The target was a DUF1905 domain-containing protein from Prolixibacteraceae, possibly just one domain of it, and the binder was an 88-residue minibinder.

Target sequence: MTKKFKFEATLINGPFKGVYAEFPFDSHKEFGTKRHVWCQVSIDGHVVSMNLLPNGKGGHWLHLKKEIRDKIGKREGDNITIELQQAPKPRTVEIPDYLQWLLDNDCDMKKYFDKLPISGKKFWIQHIEESKNDDTKVERVNRFFEFLHKHYAHKS

Starting binder: MWSESVRKRLGPEGVKLLEEVNEKLIKSGPRNRSRQNVLLYAFLIIESGDPRKIPRLEKRLSKALSPEEVREFIERLRREAEEKRRRR

The two are predicted to dock like this:
Amino acid sequence: MTKKFKFEATLINGPFKGVYAEFPFDSHKEFGTKRHVWCQVSIDGHVVSMNLLPNGKGGHWLHLKKEIRDKIGKREGDNITIELQQAPKPRTVEIPDYLQWLLDNDCDMKKYFDKLPISGKKFWIQHIEESKNDDTKVERVNRFFEFLHKHYAHKS
Amino acid sequence: MWSESVRKRLGPEGVKLLEEVNEKLIKSGPRNRSRQNVLLYAFLIIESGDPRKIPRLEKRLSKALSPEEVREFIERLRREAEEKRRRR
Repeated sequence: MTKKFKFEATLINGPFKGVYAEFPFDSHKEFGTKRHVWCQVSIDGHVVSMNLLPNGKGGHWLHLKKEIRDKIGKREGDNITIELQQAPKPRTVEIPDYLQWLLDNDCDMKKYFDKLPISGKKFWIQHIEESKNDDTKVERVNRFFEFLHKHYAHKS
Repeated sequence: MWSESVRKRLGPEGVKLLEEVNEKLIKSGPRNRSRQNVLLYAFLIIESGDPRKIPRLEKRLSKALSPEEVREFIERLRREAEEKRRRR
């Protein structure tokens, strides 16, 4: 269940010359953690996803990067209206350099890889990375490319 | 085309070496799996600086390239792996 929050905040200066908006509720109570909370946020109607960050003083705040501030036309001292909802953290796939190299050199295999869902990419990459030696790693990469070809060739 | 991370790990000479061997293997015939294995072993050798798999790579190359081409590639590969170890 995901609760929506709506509030106003005044933009303030913070660490590393950053500009922040404080979250006025108790994040630990609301989200069950004192750490980062991934959120979908609307800031004066501009929708973006970002972390709700611990502020080092027992609370949390949003870091509004310059790109966002320029988009909404706001700066330190200005008021903004925020709607915020916790969201599932997006899962990114970290592709090992050697695998990225191989895909870059095989356009058909790159096409099939791009069609593979993120969960499948993570499974195979973890399987390849768990190998104990280079020979096993090469064999697992071979099996992966065979799998990709079998499942995605001629399925444009 | 090449990611900055890959170019950084291999260095400009490492990238050039792998591109050249890739081109030679394509010209020698449709051996995508063998070419893939050569590229992967070569990448891993250069990245780690570990020469222990060079003989296996040499054996694979000998099936597709002339003895002179194999000798040149292996010599350059060994040099790249040695430089990687020295930078540590």

The site was mostly helical, with Tyr98, Trp101, Leu102, Val138 and Phe145 lying among acidic residues. Residues numbered 97 and above are the target's throughout; lower numbers are the binder's. All structures and outcomes here were computed, and none was measured.

The first candidate was Trp2Phe + Arg9Gln. Trp2 had rested against Trp101 and Asn105, and Arg9 had formed a salt bridge with Asp97. The predicted consequence was preserved binding, and the starting design stayed. Phe2 kept Trp101 while Gln9 only grazed Asp97, suggesting that the bridge was dispensable.

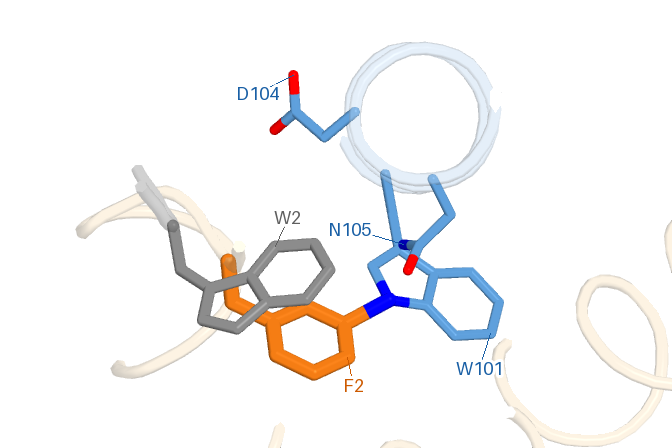
Trp2Phe beside Trp101, Asp104 and Asn105, with the old side chain gray, the new one orange and target residues blue. Dashes in these pictures mark polar contacts in a single prediction; the description keeps to bonds found in a majority of the models.

Arg9Gly + Leu40Gln changed that same arginine and a leucine nestled among Tyr98, Leu102, Val138 and Val141. Relative to the start, it was expected to bind worse. No reliable pose emerged. A polar amide may have suited that greasy pocket poorly, though glycine could also have loosened the first helix.

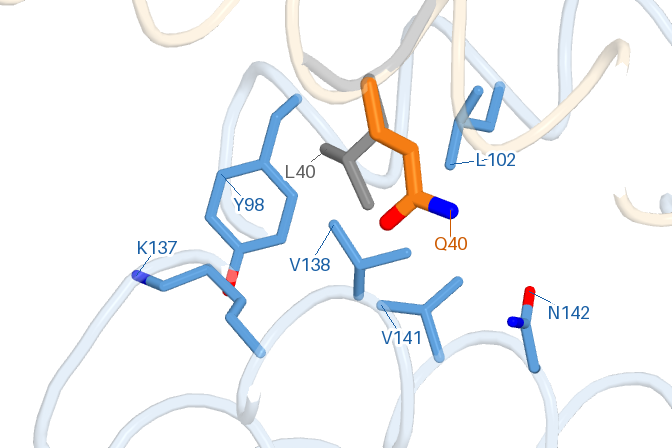
Leu40Gln, laid onto the earlier pose, among Tyr98, Leu102, Val138 and Val141.

Trp2Phe + Gln36Asn paired the phenylalanine with a shorter amide where Gln36 had touched Phe145 and hydrogen-bonded to Asn142. This one was predicted to bind far better and became the best design so far. Asn36 kept Phe145 but lost the hydrogen bond, while Arg35 reached the backbone of Asn105. These contacts did not readily explain so large a gain.

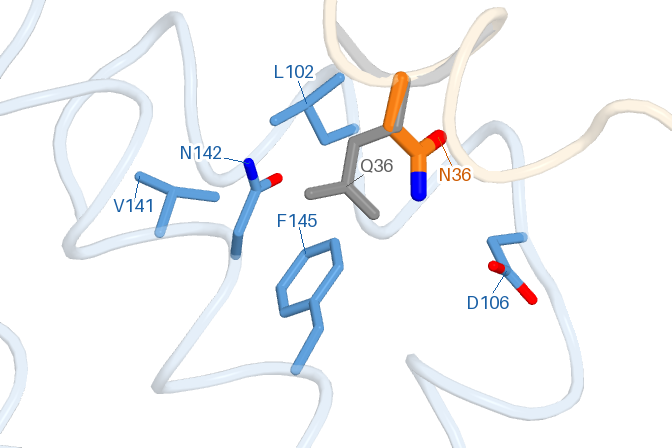
Gln36Asn near Leu102, Asn142 and Phe145.

Leu40Ile + Val70Thr altered the pocket leucine and a valine with no lasting target contact. The candidate was a stronger predicted binder, and both mutations were kept. Ile40 held Leu102, Val138 and Val141 but left Tyr98, Thr70 stayed off the interface, and Arg31 gained a salt bridge to Asp106, which may have helped.

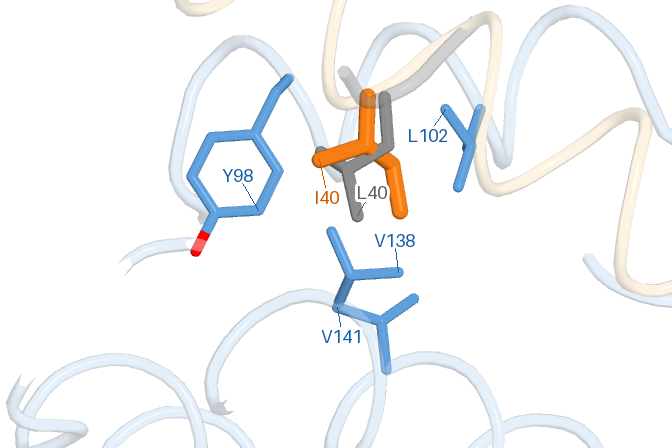
Leu40Ile among Tyr98, Leu102, Val138 and Val141.

Leu10Tyr + Ile40Leu enlarged a residue without steady target contact and returned the pocket isoleucine to leucine. The modelled consequence was greatly weakened binding. Leu40 regained Tyr98, Tyr10 found no partner, and Arg31 lost Asp106. Since leucine had fitted before, the bulky tyrosine was a plausible but unproven cause.

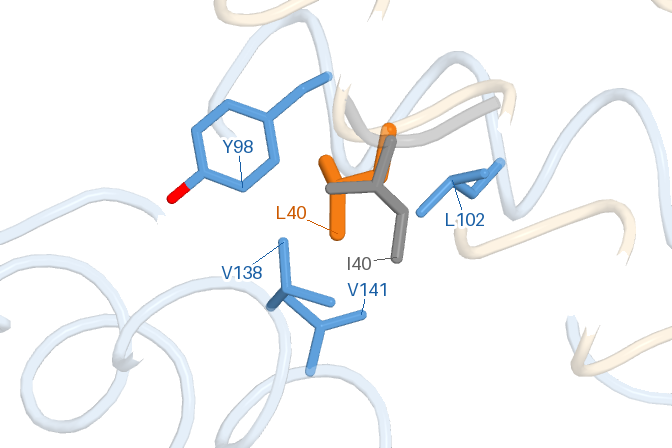
Ile40Leu among Tyr98, Leu102, Val138 and Val141, with the old binder laid onto the new pose.

In Met1Glu + Asn37Tyr + Leu44Lys, Met1 had grazed Asp104, Asn37 had touched Val138 and hydrogen-bonded to Asn142, and Leu44 had met Tyr98 and Asp134. Relative to the best design so far, predicted binding was worse. Glu1 remained marginal, Tyr37 lost the hydrogen bond, and Lys44 sat near Lys137, where like charges probably repelled.

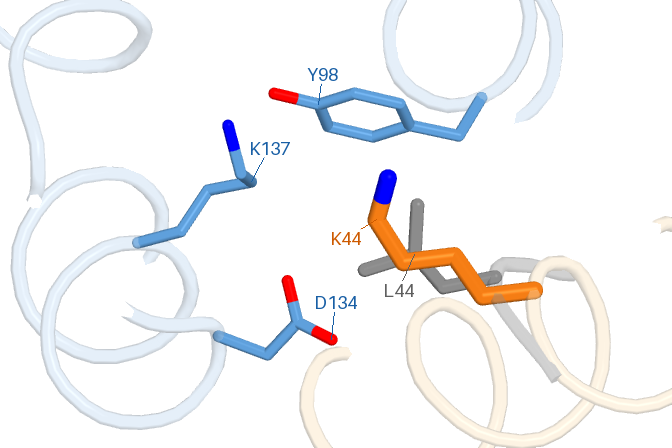
Leu44Lys beside Tyr98, Asp134 and Lys137.

Arg31Asn + Ile40Lys replaced the arginine bridging to Asp106 and the pocket isoleucine. This candidate was predicted to bind far worse and could not be placed with confidence. Burying a charge among hydrophobic side chains was likely costly, though the bridging charge went too.

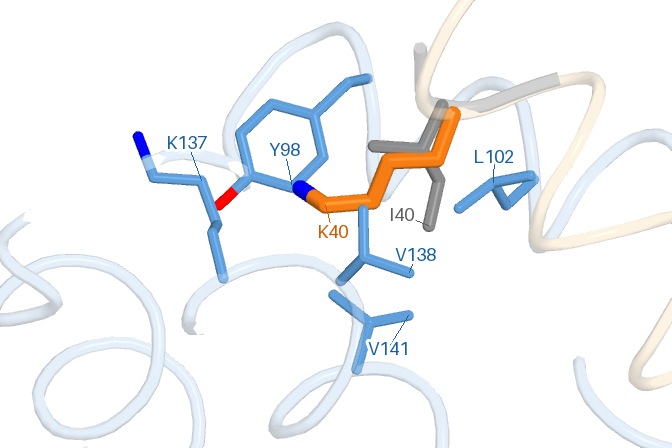
Ile40Lys among Tyr98, Leu102, Lys137, Val138 and Val141.

Asn32Arg + Lys53Arg changed an asparagine with no regular partner and a lysine paired with Asp135. It was a stronger binder in the prediction and became the best design so far. Arg32 took over Asp106 from Arg31 and lay against Met109 and Phe145; Arg53 moved to Asp134, and Arg60 picked up Asp135. Arginine's long, positively tipped chain seemed suited to acids bordering hydrophobic surface.

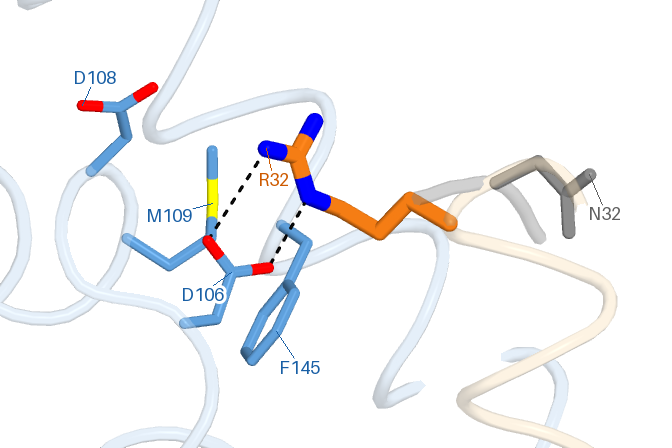
Asn32Arg beside Asp106, Met109 and Phe145.

Leu10Tyr + Leu18Phe + Asn22Arg came next. Leu10 had been off the interface, Leu18 and Asn22 had touched Trp101, and Asn22 had hydrogen-bonded to Asn105. The computed consequence was much weaker binding. Arg22 kept both partners and Tyr10 hydrogen-bonded to Asp97, but Phe18 left Trp101, and Arg32 left Met109 and Phe145. The added rings may have disturbed the binder's own packing.

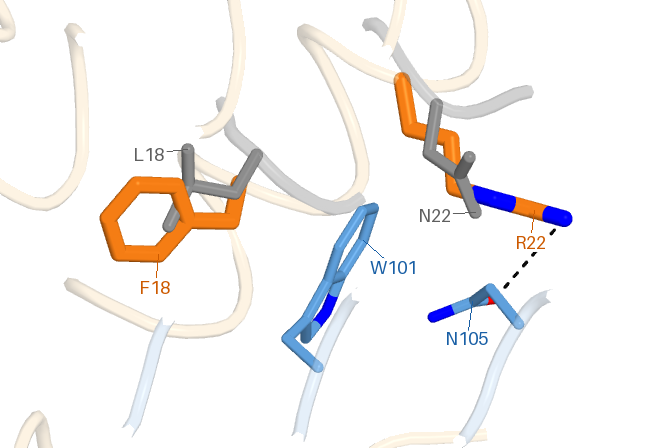
Asn22Arg and Leu18Phe near Trp101 and Asn105.

Asn22Phe + Phe43Tyr changed the same asparagine and a ring set against Asp97, Tyr98 and Trp101. Relative to the best design so far, it was expected to bind about the same, and it was not kept. Tyr43 retained those neighbors and Phe22 touched only Asn105, suggesting that the added hydroxyl was tolerated and the hydrogen bond from position 22 was optional.

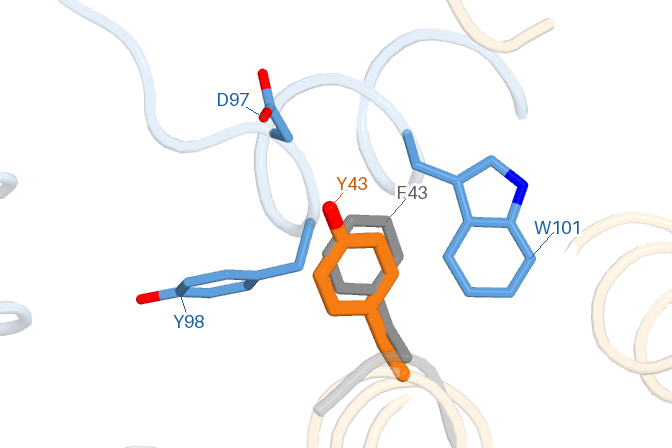
Phe43Tyr against Asp97, Tyr98 and Trp101.

Asn22Arg + Ile40Leu + Tyr41Arg revisited that asparagine and the pocket, and replaced a tyrosine that had touched Asp134 and Val138 and hydrogen-bonded to Asp135. It was predicted to bind better, and all three mutations were carried forward. Arg22 touched Asn105, Leu40 reached Tyr98 again, and Arg41 bridged to Asp135 while keeping Val138. Backbone hydrogen bonds appeared from Arg33 to Asn142 and Leu39 to Trp101. Charge pairing plausibly helped, and the result cast further suspicion on Leu10Tyr in the earlier losses.

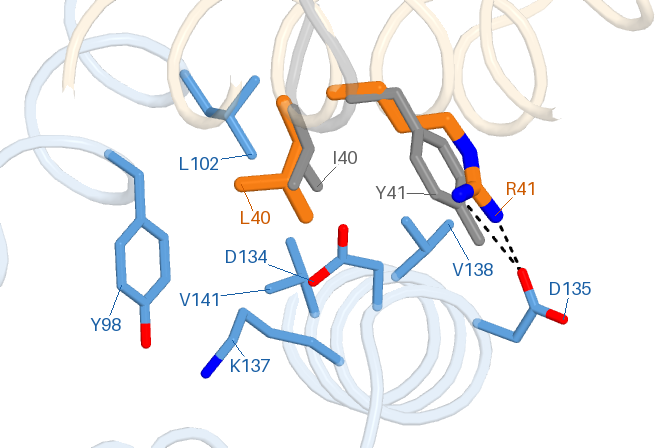
Ile40Leu and Tyr41Arg near Tyr98, Leu102, Asp135 and Val138.

Arg32Lys + Arg35Leu changed two arginines bridging to Asp106, the first also touching Met109 and Phe145. The candidate was a weaker predicted binder. Lys32 kept the bridge but lost the hydrophobic contacts, and Leu35 made no lasting contact, so a lone positive charge was apparently insufficient here.

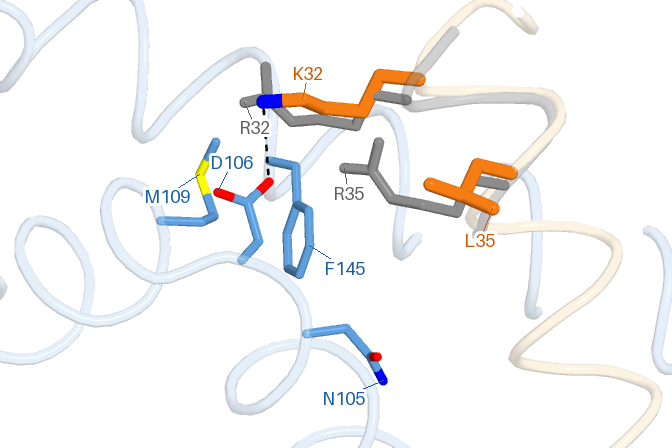
Arg32Lys and Arg35Leu near Asp106, Met109 and Phe145.

In Arg41Leu + Leu44Tyr + Arg56Asn, both arginines had paired with Asp135, and Leu44 had touched Tyr98. The predicted consequence was sharply weakened binding. Tyr44 also reached Asp134 and Lys137, but Leu41 and Asn56 only skimmed Asp135. Losing those salt bridges probably outweighed the extra packing.

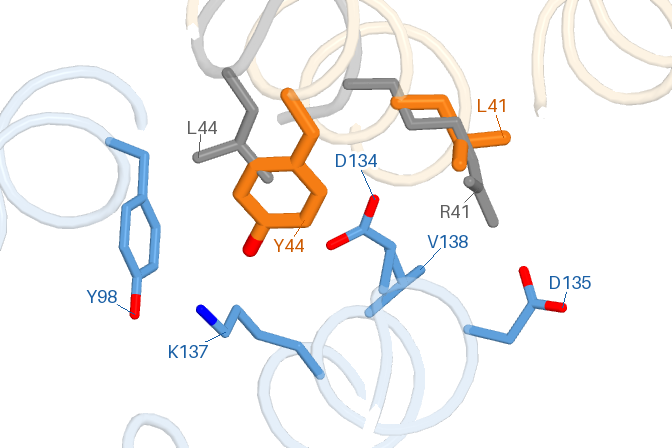
Leu44Tyr and Arg41Leu near Tyr98, Asp134, Asp135 and Lys137.

Phe2Trp + Arg22Gln + Arg32Glu altered the ring on Trp101, the arginine on Asn105 and the arginine spanning Asp106, Met109 and Phe145. Relative to the best design so far, modelled binding was far worse. Trp2 kept Trp101 and Gln22 brushed Asn105, while Glu32 faced Asp106 and Arg35 lost its bridge there. Repulsion between the acids was the likeliest explanation.

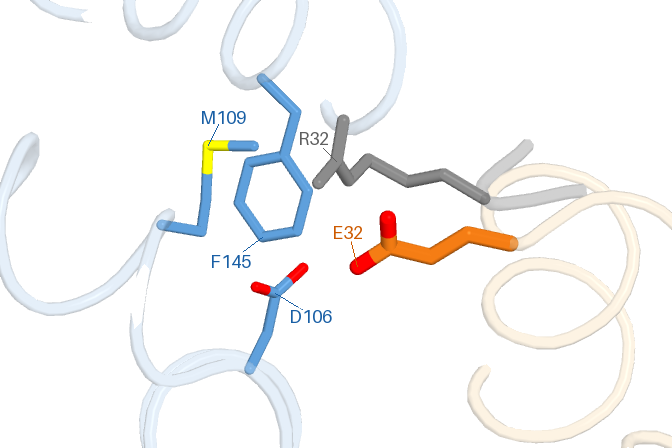
Arg32Glu near Asp106, Met109 and Phe145.

Leu18Arg + Arg56Lys changed the leucine on Trp101 and an arginine paired with Asp135. This candidate was expected to bind far worse. Both new residues kept their partners, so their own contacts did not explain the drop. Arg33 and Leu39 lost their backbone hydrogen bonds and Leu44 left Tyr98, perhaps because the third helix shifted.

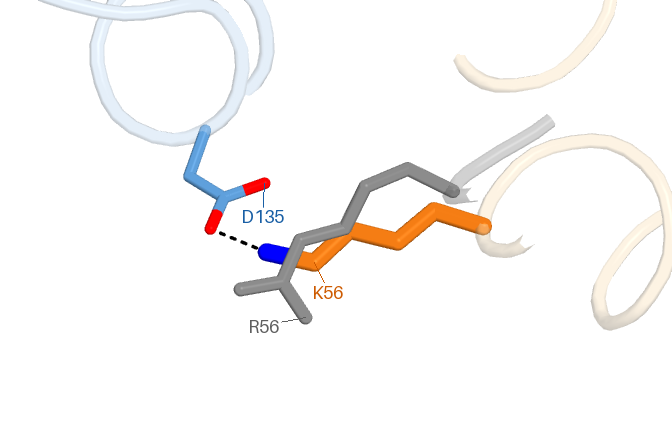
Arg56Lys beside Asp135.

The best design overall was therefore the one produced by Asn22Arg + Ile40Leu + Tyr41Arg. It differed from the start by Trp2Phe + Asn22Arg + Asn32Arg + Gln36Asn + Tyr41Arg + Lys53Arg + Val70Thr and was predicted to bind far better, with a confidently modelled interface.

Final binder: MFSESVRKRLGPEGVKLLEEVREKLIKSGPRRRSRNNVLLRAFLIIESGDPRRIPRLEKRLSKALSPEETREFIERLRREAEEKRRRR

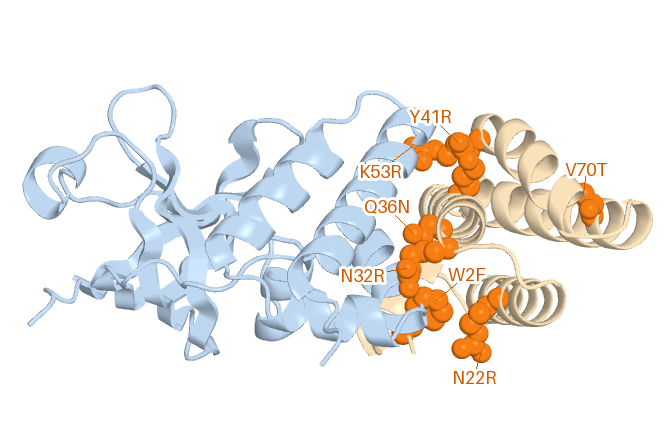
The final complex, with the target pale blue, the binder pale orange and side chains differing from the start as orange spheres.

The predictions favored a hydrophobic center with a positive rim, carried mainly by the binder's third helix. The center took leucine or isoleucine at 40 against Leu102 and Val138, an aromatic ring at 43 against Tyr98 and Trp101, leucines at 18 and 39 on Trp101, and leucine at 44 on Tyr98. Small amides at 36 and 37 sat against Phe145 and Val138. The rim favored arginines: 32 and 35 for Asp106, 33 for Glu139 and Glu146, 41 and 56 for Asp135, and 53 for Asp134.

Since mutations always came in groups, the cautions remained inferences. The predictions argued against polar or charged residues at 40, an acid facing Asp106, lysine beside Lys137, stripping positive charge from around Asp135, tyrosine at 10, and phenylalanine or arginine at 18.